# Side-chain changes in a minibinder against a transposase zinc-finger protein

The target is the transposase IS204/IS1001/IS1096/IS1165 zinc-finger domain-containing protein from Candidatus Competibacteraceae.

Target sequence: MTENEVFEMILGIKEIQVDRVDWQDQSLHIHCSSIFEETLCPHCLKKRQVVNQTYERSFRDLPIAGKEVYVHLNQRQFYCPDCDRYFNESFSFVDPKRTMTRRYERYVYECCKASTIQKISAQEVNAH

Starting binder sequence: EDFLEFLAYGLRRFRRRAEKRGRDGNESDAFYAVAQFLLELYANGMSIREIEREFERYLREFLQ

Structure prediction before any mutation:
Amino acid sequence: MTENEVFEMILGIKEIQVDRVDWQDQSLHIHCSSIFEETLCPHCLKKRQVVNQTYERSFRDLPIAGKEVYVHLNQRQFYCPDCDRYFNESFSFVDPKRTMTRRYERYVYECCKASTIQKISAQEVNAH
Amino acid sequence: EDFLEFLAYGLRRFRRRAEKRGRDGNESDAFYAVAQFLLELYANGMSIREIEREFERYLREFLQ
């Protein structure tokens, strides 16, 4: 099993493959690409494969071995001839327009919730 | 490297045990947790043999 395959398993994102893993001092960069040439139009639900343009995207994911993790891939914009509209492909691991994966957003939320609880508990102890 | 092969083996082994128990769509979070556990031990200088022993204990506790 290659390094790319290991990180494919850790990411667990069915619609992407890992092309390269770049280890830096404080960060880990996982470069990915889509494995499907087609996507469904969100209006008519027909398969479309005509790519109009691509956007470079980076998504923050859960840290690994003390390193910040960034997932990099190009998001494709497709054209739907039946609807005469452009639409961006969606990804299972991130909500639209977000720069953090859903699991990283949950991690941050849980860390913030735990920190708030610790502050409240410390204030109650000190008040005595 | 030898550790990457061990990590790959450990992740496949965890997946097989989890599937036997009917685990659902949180598998990527579980794979992350297993990978983080193994990587932390390796980064702290533990040998692959020692990590394997700790991993067996981890699997019994985590999959309880």

Every structure and binding effect described here is computed rather than measured.

## 1. Arg12 to Lys and Arg15 to Ile

In the binder's first helix, Arg12 rests against target Met1 and Arg15 grazes target Met9. Of the two, the parent sequence and this candidate, the better predicted binder is the parent. The candidate has no reliable pose, so I can't tell whether shortening one basic side chain or removing the other charge is responsible.

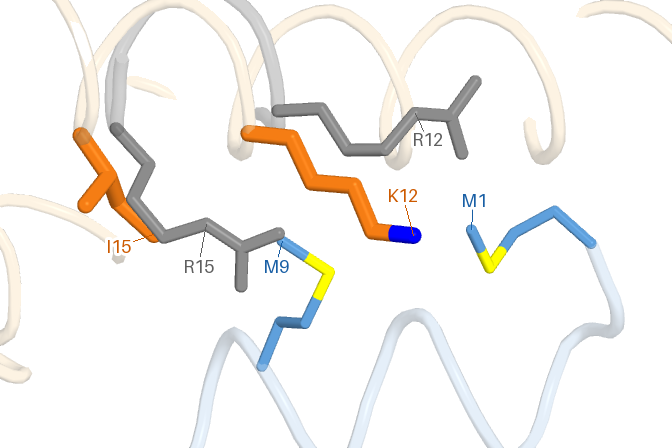
Arg12 to Lys and Arg15 to Ile near target Met1 and Met9, with old side chains gray, new ones orange and target residues blue. In every panel, a dashed line is a polar contact in that particular model; the text follows the consensus of the predictions, so the two can differ.

## 2. Arg15 to Trp and Ser28 to Leu

Binder Arg15 only brushes target Met9. Ser28, in the second helix, touches target Gly12 and hydrogen-bonds through its backbone to target Arg103. I'd call this pair a loser for predicted binding. Its placement is uncertain, though both substitutions add bulk that may be hard to accommodate.

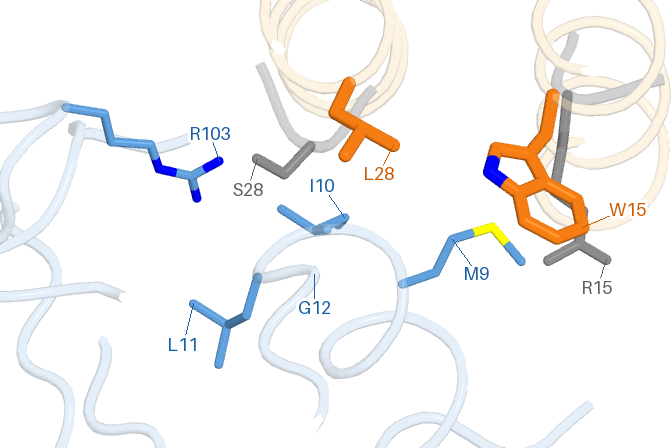
Arg15 to Trp and Ser28 to Leu, overlaid on the parent's pose, with target Met9, Gly12 and Arg103.

## 3. Leu11 to Phe

Leu11, in the binder's first helix, lies against Met9 and Ile10 of a target helix. This candidate is expected to bind less tightly than the parent sequence. No dependable pose emerges. Phenylalanine is still hydrophobic, so I suspect its larger, flat ring is a poor fit.

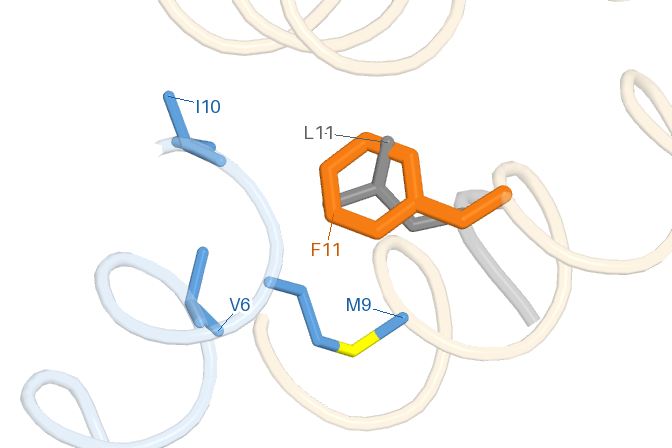
Leu11 to Phe beside target Val6, Met9 and Ile10.

## 4. Leu11 to Val and Asp29 to Phe

Binder Leu11 covers target Met9 and Ile10, while Asp29, in the second helix, forms salt bridges with target Arg103 and Arg106. Predicted affinity goes down, and the binding geometry is unclear. Valine has less reach than leucine, and phenylalanine cannot pair with arginine's charge as aspartate does. Either could account for the drop.

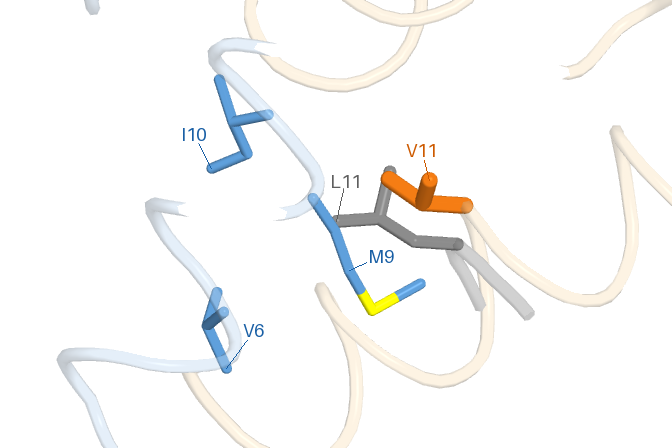
Leu11 to Val beside target Val6, Met9 and Ile10.

## 5. Leu11 to Glu

This substitution offers a carboxylate where binder Leu11 meets target Met9 and Ile10. Between parent and candidate, the prediction favors the parent. There is no trustworthy pose, but burying a charge against nonpolar side chains is usually costly. Together with the Phe and Val candidates, this suggests the site wants leucine's shape as well as its hydrophobicity.

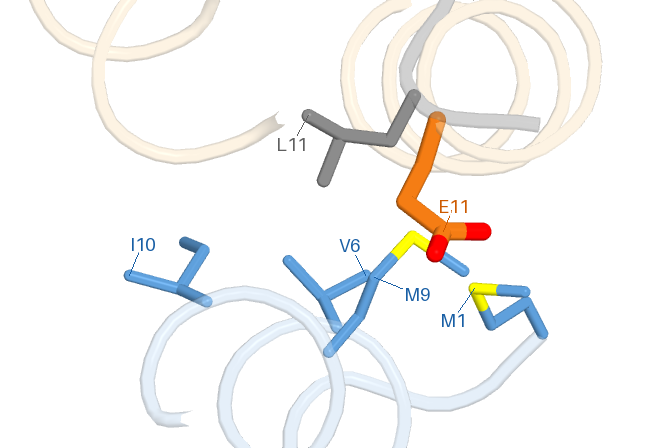
Leu11 to Glu, overlaid on the parent's pose, with target Val6, Met9 and Ile10.

## 6. Tyr32 to His

Tyr32, in the binder's second helix, contacts target Ile10 and the loop residues Leu62, Pro63 and Ile64, and hydrogen-bonds to the Pro63 backbone. I'd call this substitution a predicted winner, and it becomes part of the parent sequence.

His32 keeps the hydrogen bond and the packing against Ile10 and Leu62, but no longer packs against Pro63 or Ile64. Binder Leu39 now reaches target Ile64. The smaller ring may let the helix settle more comfortably against the loop while still satisfying its backbone.

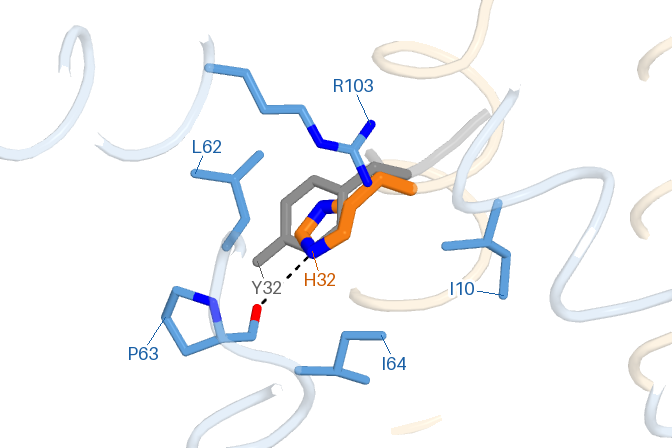
Tyr32 to His among target Ile10, Leu62, Pro63 and Ile64.

## 7. Ser28 to Leu and Glu40 to Arg

Binder Ser28 makes its backbone hydrogen bond to target Arg103, and Glu40, further along the same helix, leans on target Ala65. In the model, this candidate binds less tightly than the parent sequence.

Leu28 touches target Gly12 but loses the Arg103 bond, and Arg40 hardly reaches Ala65. A bulky residue at 28 may shift the backbone away from its partner, although the charge reversal at 40 could also contribute.

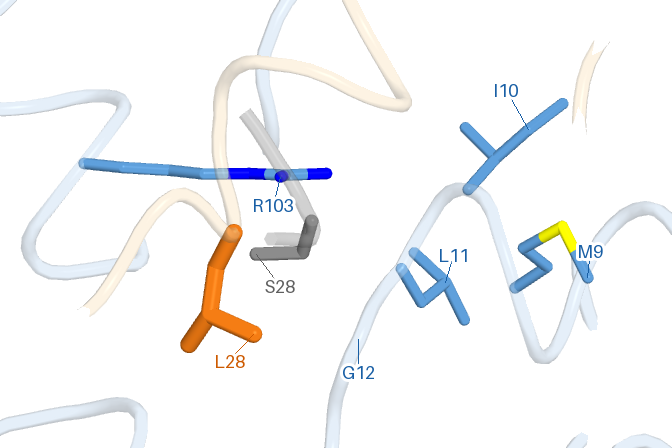
Ser28 to Leu near target Gly12 and Arg103.

## 8. Ala8 to Gly and Phe31 to Asn

Ala8, in the binder's first helix, touches target Met1, and Phe31, in the second, sits against target Met9. Predicted affinity stays about level, and the parent sequence is retained.

Gly8 only skims target Met1 and Val6. Asn31 stays against Met9 and adds a hydrogen bond to its backbone, while binder Leu11 loses target Ile10. Gains and losses may be cancelling.

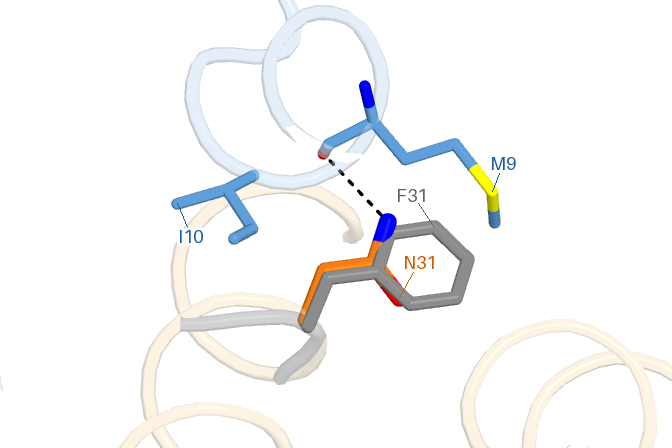
Phe31 to Asn beside target Met9 and Ile10.

## 9. Phe31 to Asn

Here the binder's Phe31, resting on target Met9, is replaced by itself. Of the two sequences, the parent is the better predicted binder.

Asn31 again contacts Met9 and bonds to its backbone, and binder Ser28 picks up target Gly12. A hydrogen bond that must compete with water probably does not repay the loss of an aromatic surface. The comparison also suggests that Gly8 was offsetting a penalty in the previous candidate.

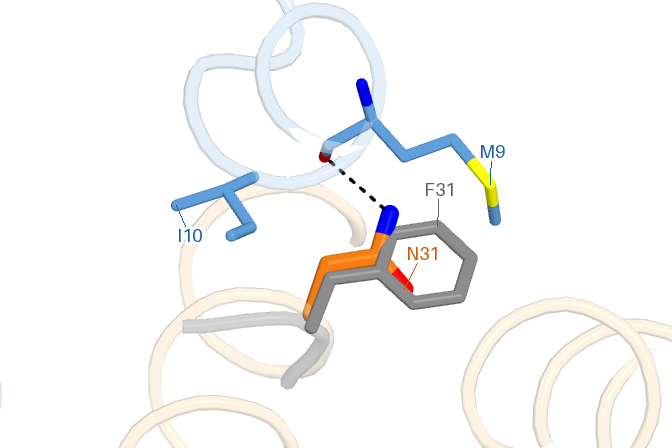
Phe31 to Asn, shown with target Met9 and Ile10.

## 10. Ala8 to Gly and Gln36 to Asp

Binder Ala8 contacts target Met1, and Gln36, in the second helix, hydrogen-bonds to the backbone of target Ala65. I'd score this pair a win for predicted binding, and both substitutions carry forward.

Gly8 has only glancing contact with target Met1 and Val6, while Asp36 keeps a bond to the Ala65 backbone. The shorter side chain may hold that bond with less flexibility to give up, and glycine may leave the target more room. Neither is tested alone, so the credit stays with the pair.

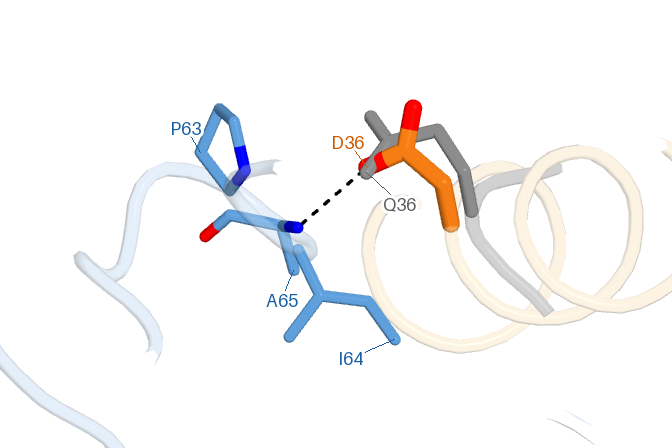
Gln36 to Asp beside target Pro63, Ile64 and Ala65.

## 11. Leu11 to His and Ala35 to His

In the current parent, binder Leu11 lies on target Met9, and Ala35, in the second helix, lies on target Ile10. This candidate is expected to bind far less tightly, and it cannot be placed with confidence. Both substitutions bring polar rings to a hydrophobic patch, and position 35 may have little room beyond a methyl group.

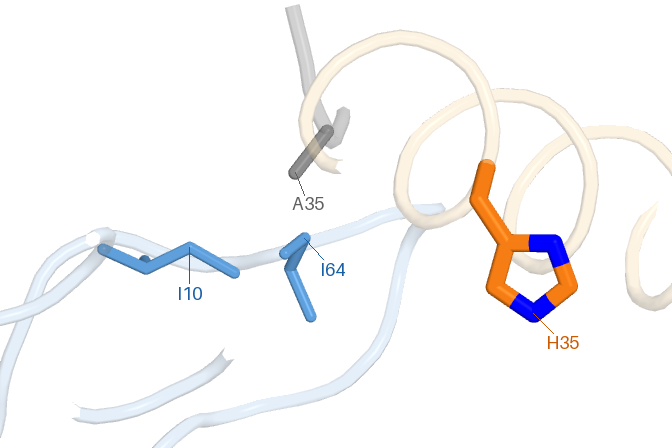
Ala35 to His, overlaid on the parent's pose, with target Ile10 and Ile64.

## 12. Leu7 to Asp and Glu40 to Asp

Leu7, in the binder's first helix, packs against target Val6, while binder Glu40 just brushes target Ala65 and Gly66. Predicted affinity falls sharply, with no reliable pose to inspect. I suspect Asp7 more, since it swaps a hydrophobic contact for a charge while Asp40 merely shortens an acid, but the pair cannot be separated.

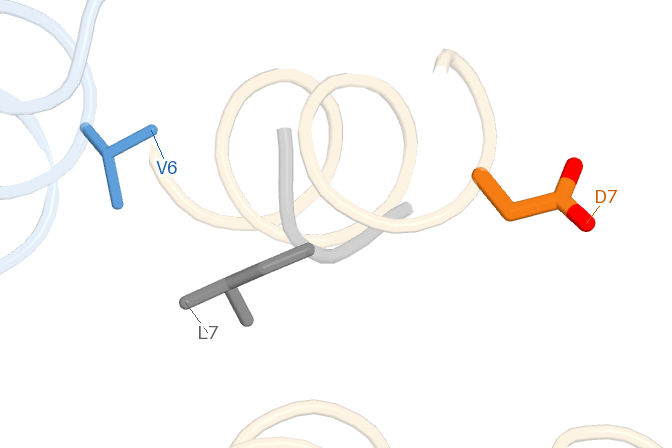
Leu7 to Asp, overlaid on the parent's pose, with target Val6.

## 13. Leu4 to Ile and Leu39 to Ile

Leu4, near the binder's N-terminus, touches target Glu3. Leu39, in the second helix, contacts Trp23 on a target strand and Ile64 in the target loop. This time the better predicted binder is the candidate, which becomes the parent sequence.

Ile4 keeps Glu3, and Ile39 holds Trp23 and Ile64 while adding Ala65. Moving the side-chain branch closer to the backbone may improve the fit without changing the chemistry. The new contact points toward position 39, but either substitution could be helping.

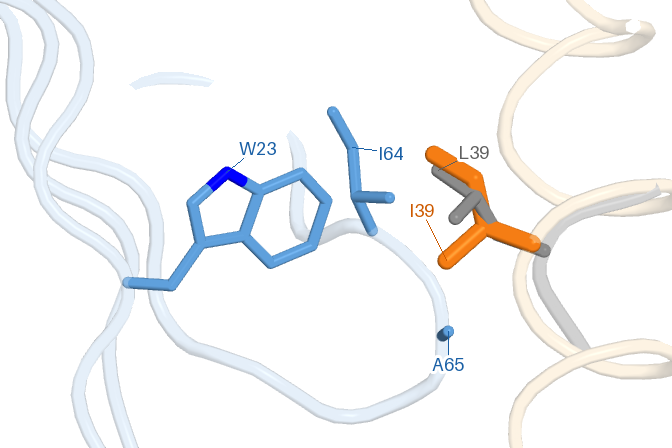
Leu39 to Ile against target Trp23, Ile64 and Ala65.

## 14. Ile4 to Arg and Glu5 to Ile

Binder Ile4 rests on target Glu3, and its neighbor Glu5 has no persistent target contact. I'd call this pair a heavy loser for predicted binding.

Arg4 forms a salt bridge with Glu3 and reaches target Trp23, Ile5 stays off the interface, and binder Phe31 gains target Ile10. However, binder Leu11 loses target Met9 and binder Glu40 loses target Ala65. The binder may be shifting out of its preferred fit, at a cost the salt bridge cannot cover.

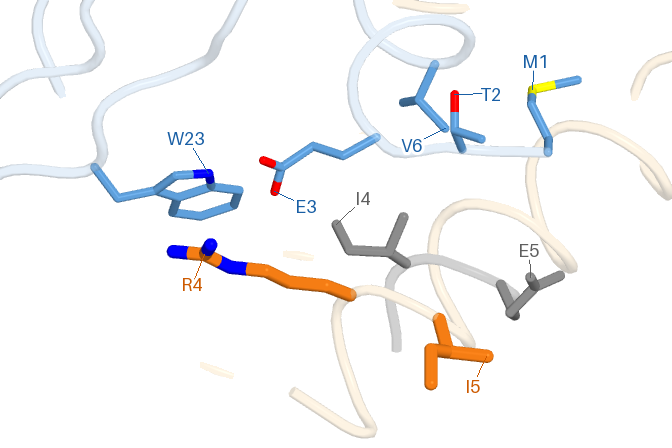
Ile4 to Arg and Glu5 to Ile near target Glu3, Val6 and Trp23.

## 15. Ser28 to Ala and Phe62 to Val

Binder Ser28 bonds through its backbone to target Arg103, while Phe62, in the binder's third helix, has no lasting target contact. The candidate is expected to bind more tightly than the parent sequence, so both substitutions are kept.

Ala28 preserves the bond, which needs no side-chain hydroxyl, and Val62 remains off the interface. The contacts don't explain the gain. Alanine's preference for helices might help, as might altered packing within the binder.

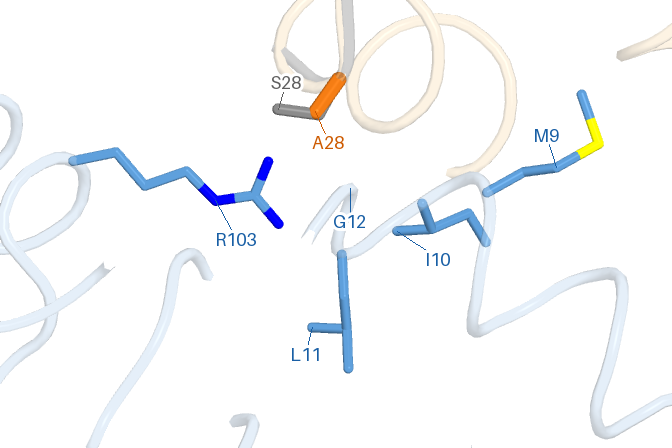
Ser28 to Ala near target Gly12 and Arg103.

## 16. Phe31 to Asn and Ile39 to Phe

Binder Phe31 lies against target Met9, and Ile39 against target Trp23, Ile64 and Ala65. Predicted affinity drops.

Asn31 makes its Met9 backbone bond and Phe39 keeps the same partners. Elsewhere, binder Leu11 loses target Ile10, Asp29 loses its salt bridge to target Arg106, and Glu40 loses target Ala65. The larger ring may nudge the helix outward, but Asn31 was already unfavorable alone in an earlier parent.

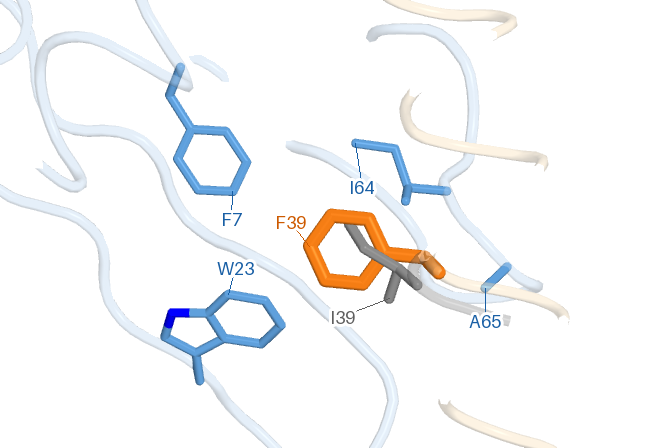
Ile39 to Phe beside target Trp23, Ile64 and Ala65.

## 17. Gly10 to Ile and Phe31 to Asn

Gly10, in the binder's first helix, makes no regular target contact, while binder Phe31 covers target Met9. Of the two sequences, the parent is by far the better predicted binder.

Asn31 bonds to the Met9 backbone, and binder Leu11 again loses target Ile10. The new isoleucine stays off the interface, so the contacts don't explain so large a drop. It may crowd the binder's own fold.

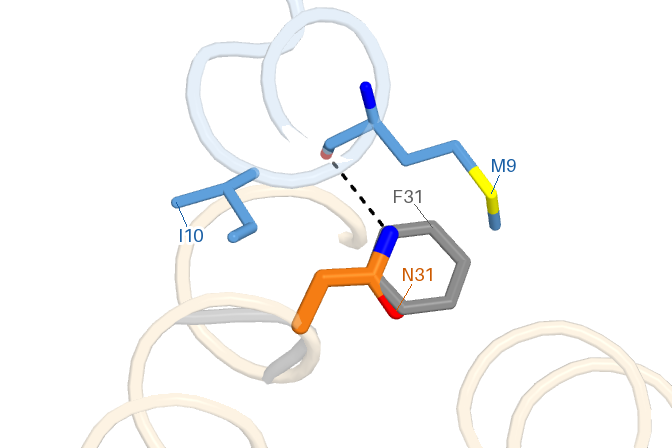
Phe31 to Asn next to target Met9 and Ile10.

## 18. Phe31 to Asn and Tyr58 to His

Binder Phe31 contacts target Met9, and Tyr58, in the third helix, does not consistently touch the target. I'd put this pair down as a predicted loser.

His58 makes no stable target contact either. Asn31 forms the same backbone bond, and binder Leu11 loses target Ile10. Giving up the phenyl ring could be enough to explain this, leaving the effect of His58 unknown.

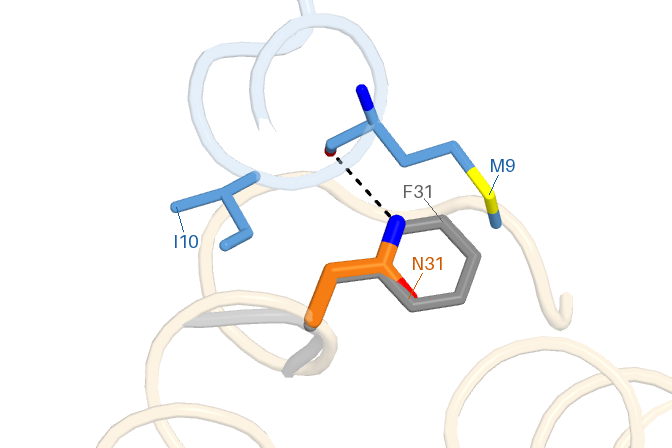
Phe31 to Asn with target Met9 and Ile10 alongside.

## 19. Arg15 to Gln and Phe31 to Asn

Both binder residues meet target Met9, Arg15 lightly and Phe31 more fully. The candidate is expected to bind about as tightly as the parent sequence, which stays in place.

Gln15 still only grazes Met9, Asn31 bonds to its backbone, and binder Leu11 loses target Ile10. Gln15 may offset the cost of Asn31, though the contacts don't show how.

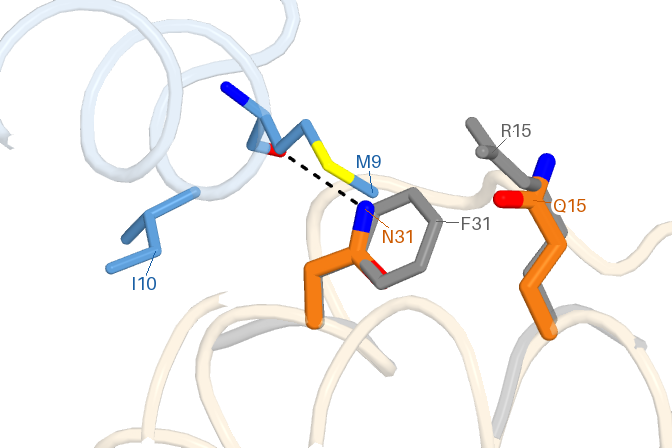
Arg15 to Gln and Phe31 to Asn near target Met9 and Ile10.

## What this target wants from a binder

The best design is candidate 15, which has a confidently modelled interface and is predicted to bind far better than the starting sequence. It carries Leu4 to Ile, Ala8 to Gly, Ser28 to Ala, Tyr32 to His, Gln36 to Asp, Leu39 to Ile and Phe62 to Val.

Final binder sequence: EDFIEFLGYGLRRFRRRAEKRGRDGNEADAFHAVADFLIELYANGMSIREIEREFERYLREVLQ

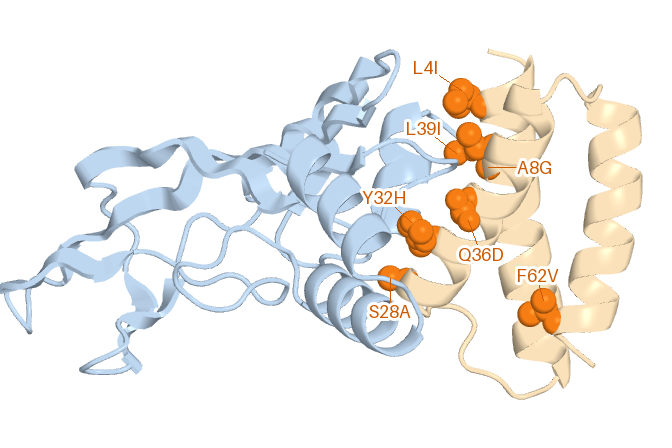
The final complex, with the target pale blue, the binder pale orange and side chains that differ from the start as orange spheres.

The predictions favor hydrophobic cover for the target's N-terminal helix. Binder Ile4 meets target Glu3, Leu7 meets Val6, Leu11 spans Met9 and Ile10, Phe31 covers Met9, and the small Ala35 fits against Ile10. Binder Arg12 lies against target Met1 nearby.

Along the target loop, they favor compact side chains. Binder His32 packs against target Ile10, Leu62 and Ile64 and bonds to the Pro63 backbone, while Asp36 bonds to the Ala65 backbone. Binder Ile39 fits against target Trp23, Ile64 and Ala65, with Glu40 also touching Ala65. Opposite the target's arginines, the favored design has a small residue at 28, its backbone bonded to Arg103, and an acid at 29 paired with Arg103 and Arg106.

The predictions argue against replacing binder Leu11 or trading Phe31 for asparagine. On weaker evidence from paired substitutions, they also disfavor charge at binder positions 4 and 7 and extra bulk at 10, 28, 35 and 39. A new hydrogen bond or salt bridge is no guarantee of better predicted binding here, especially when hydrophobic packing is lost along with it.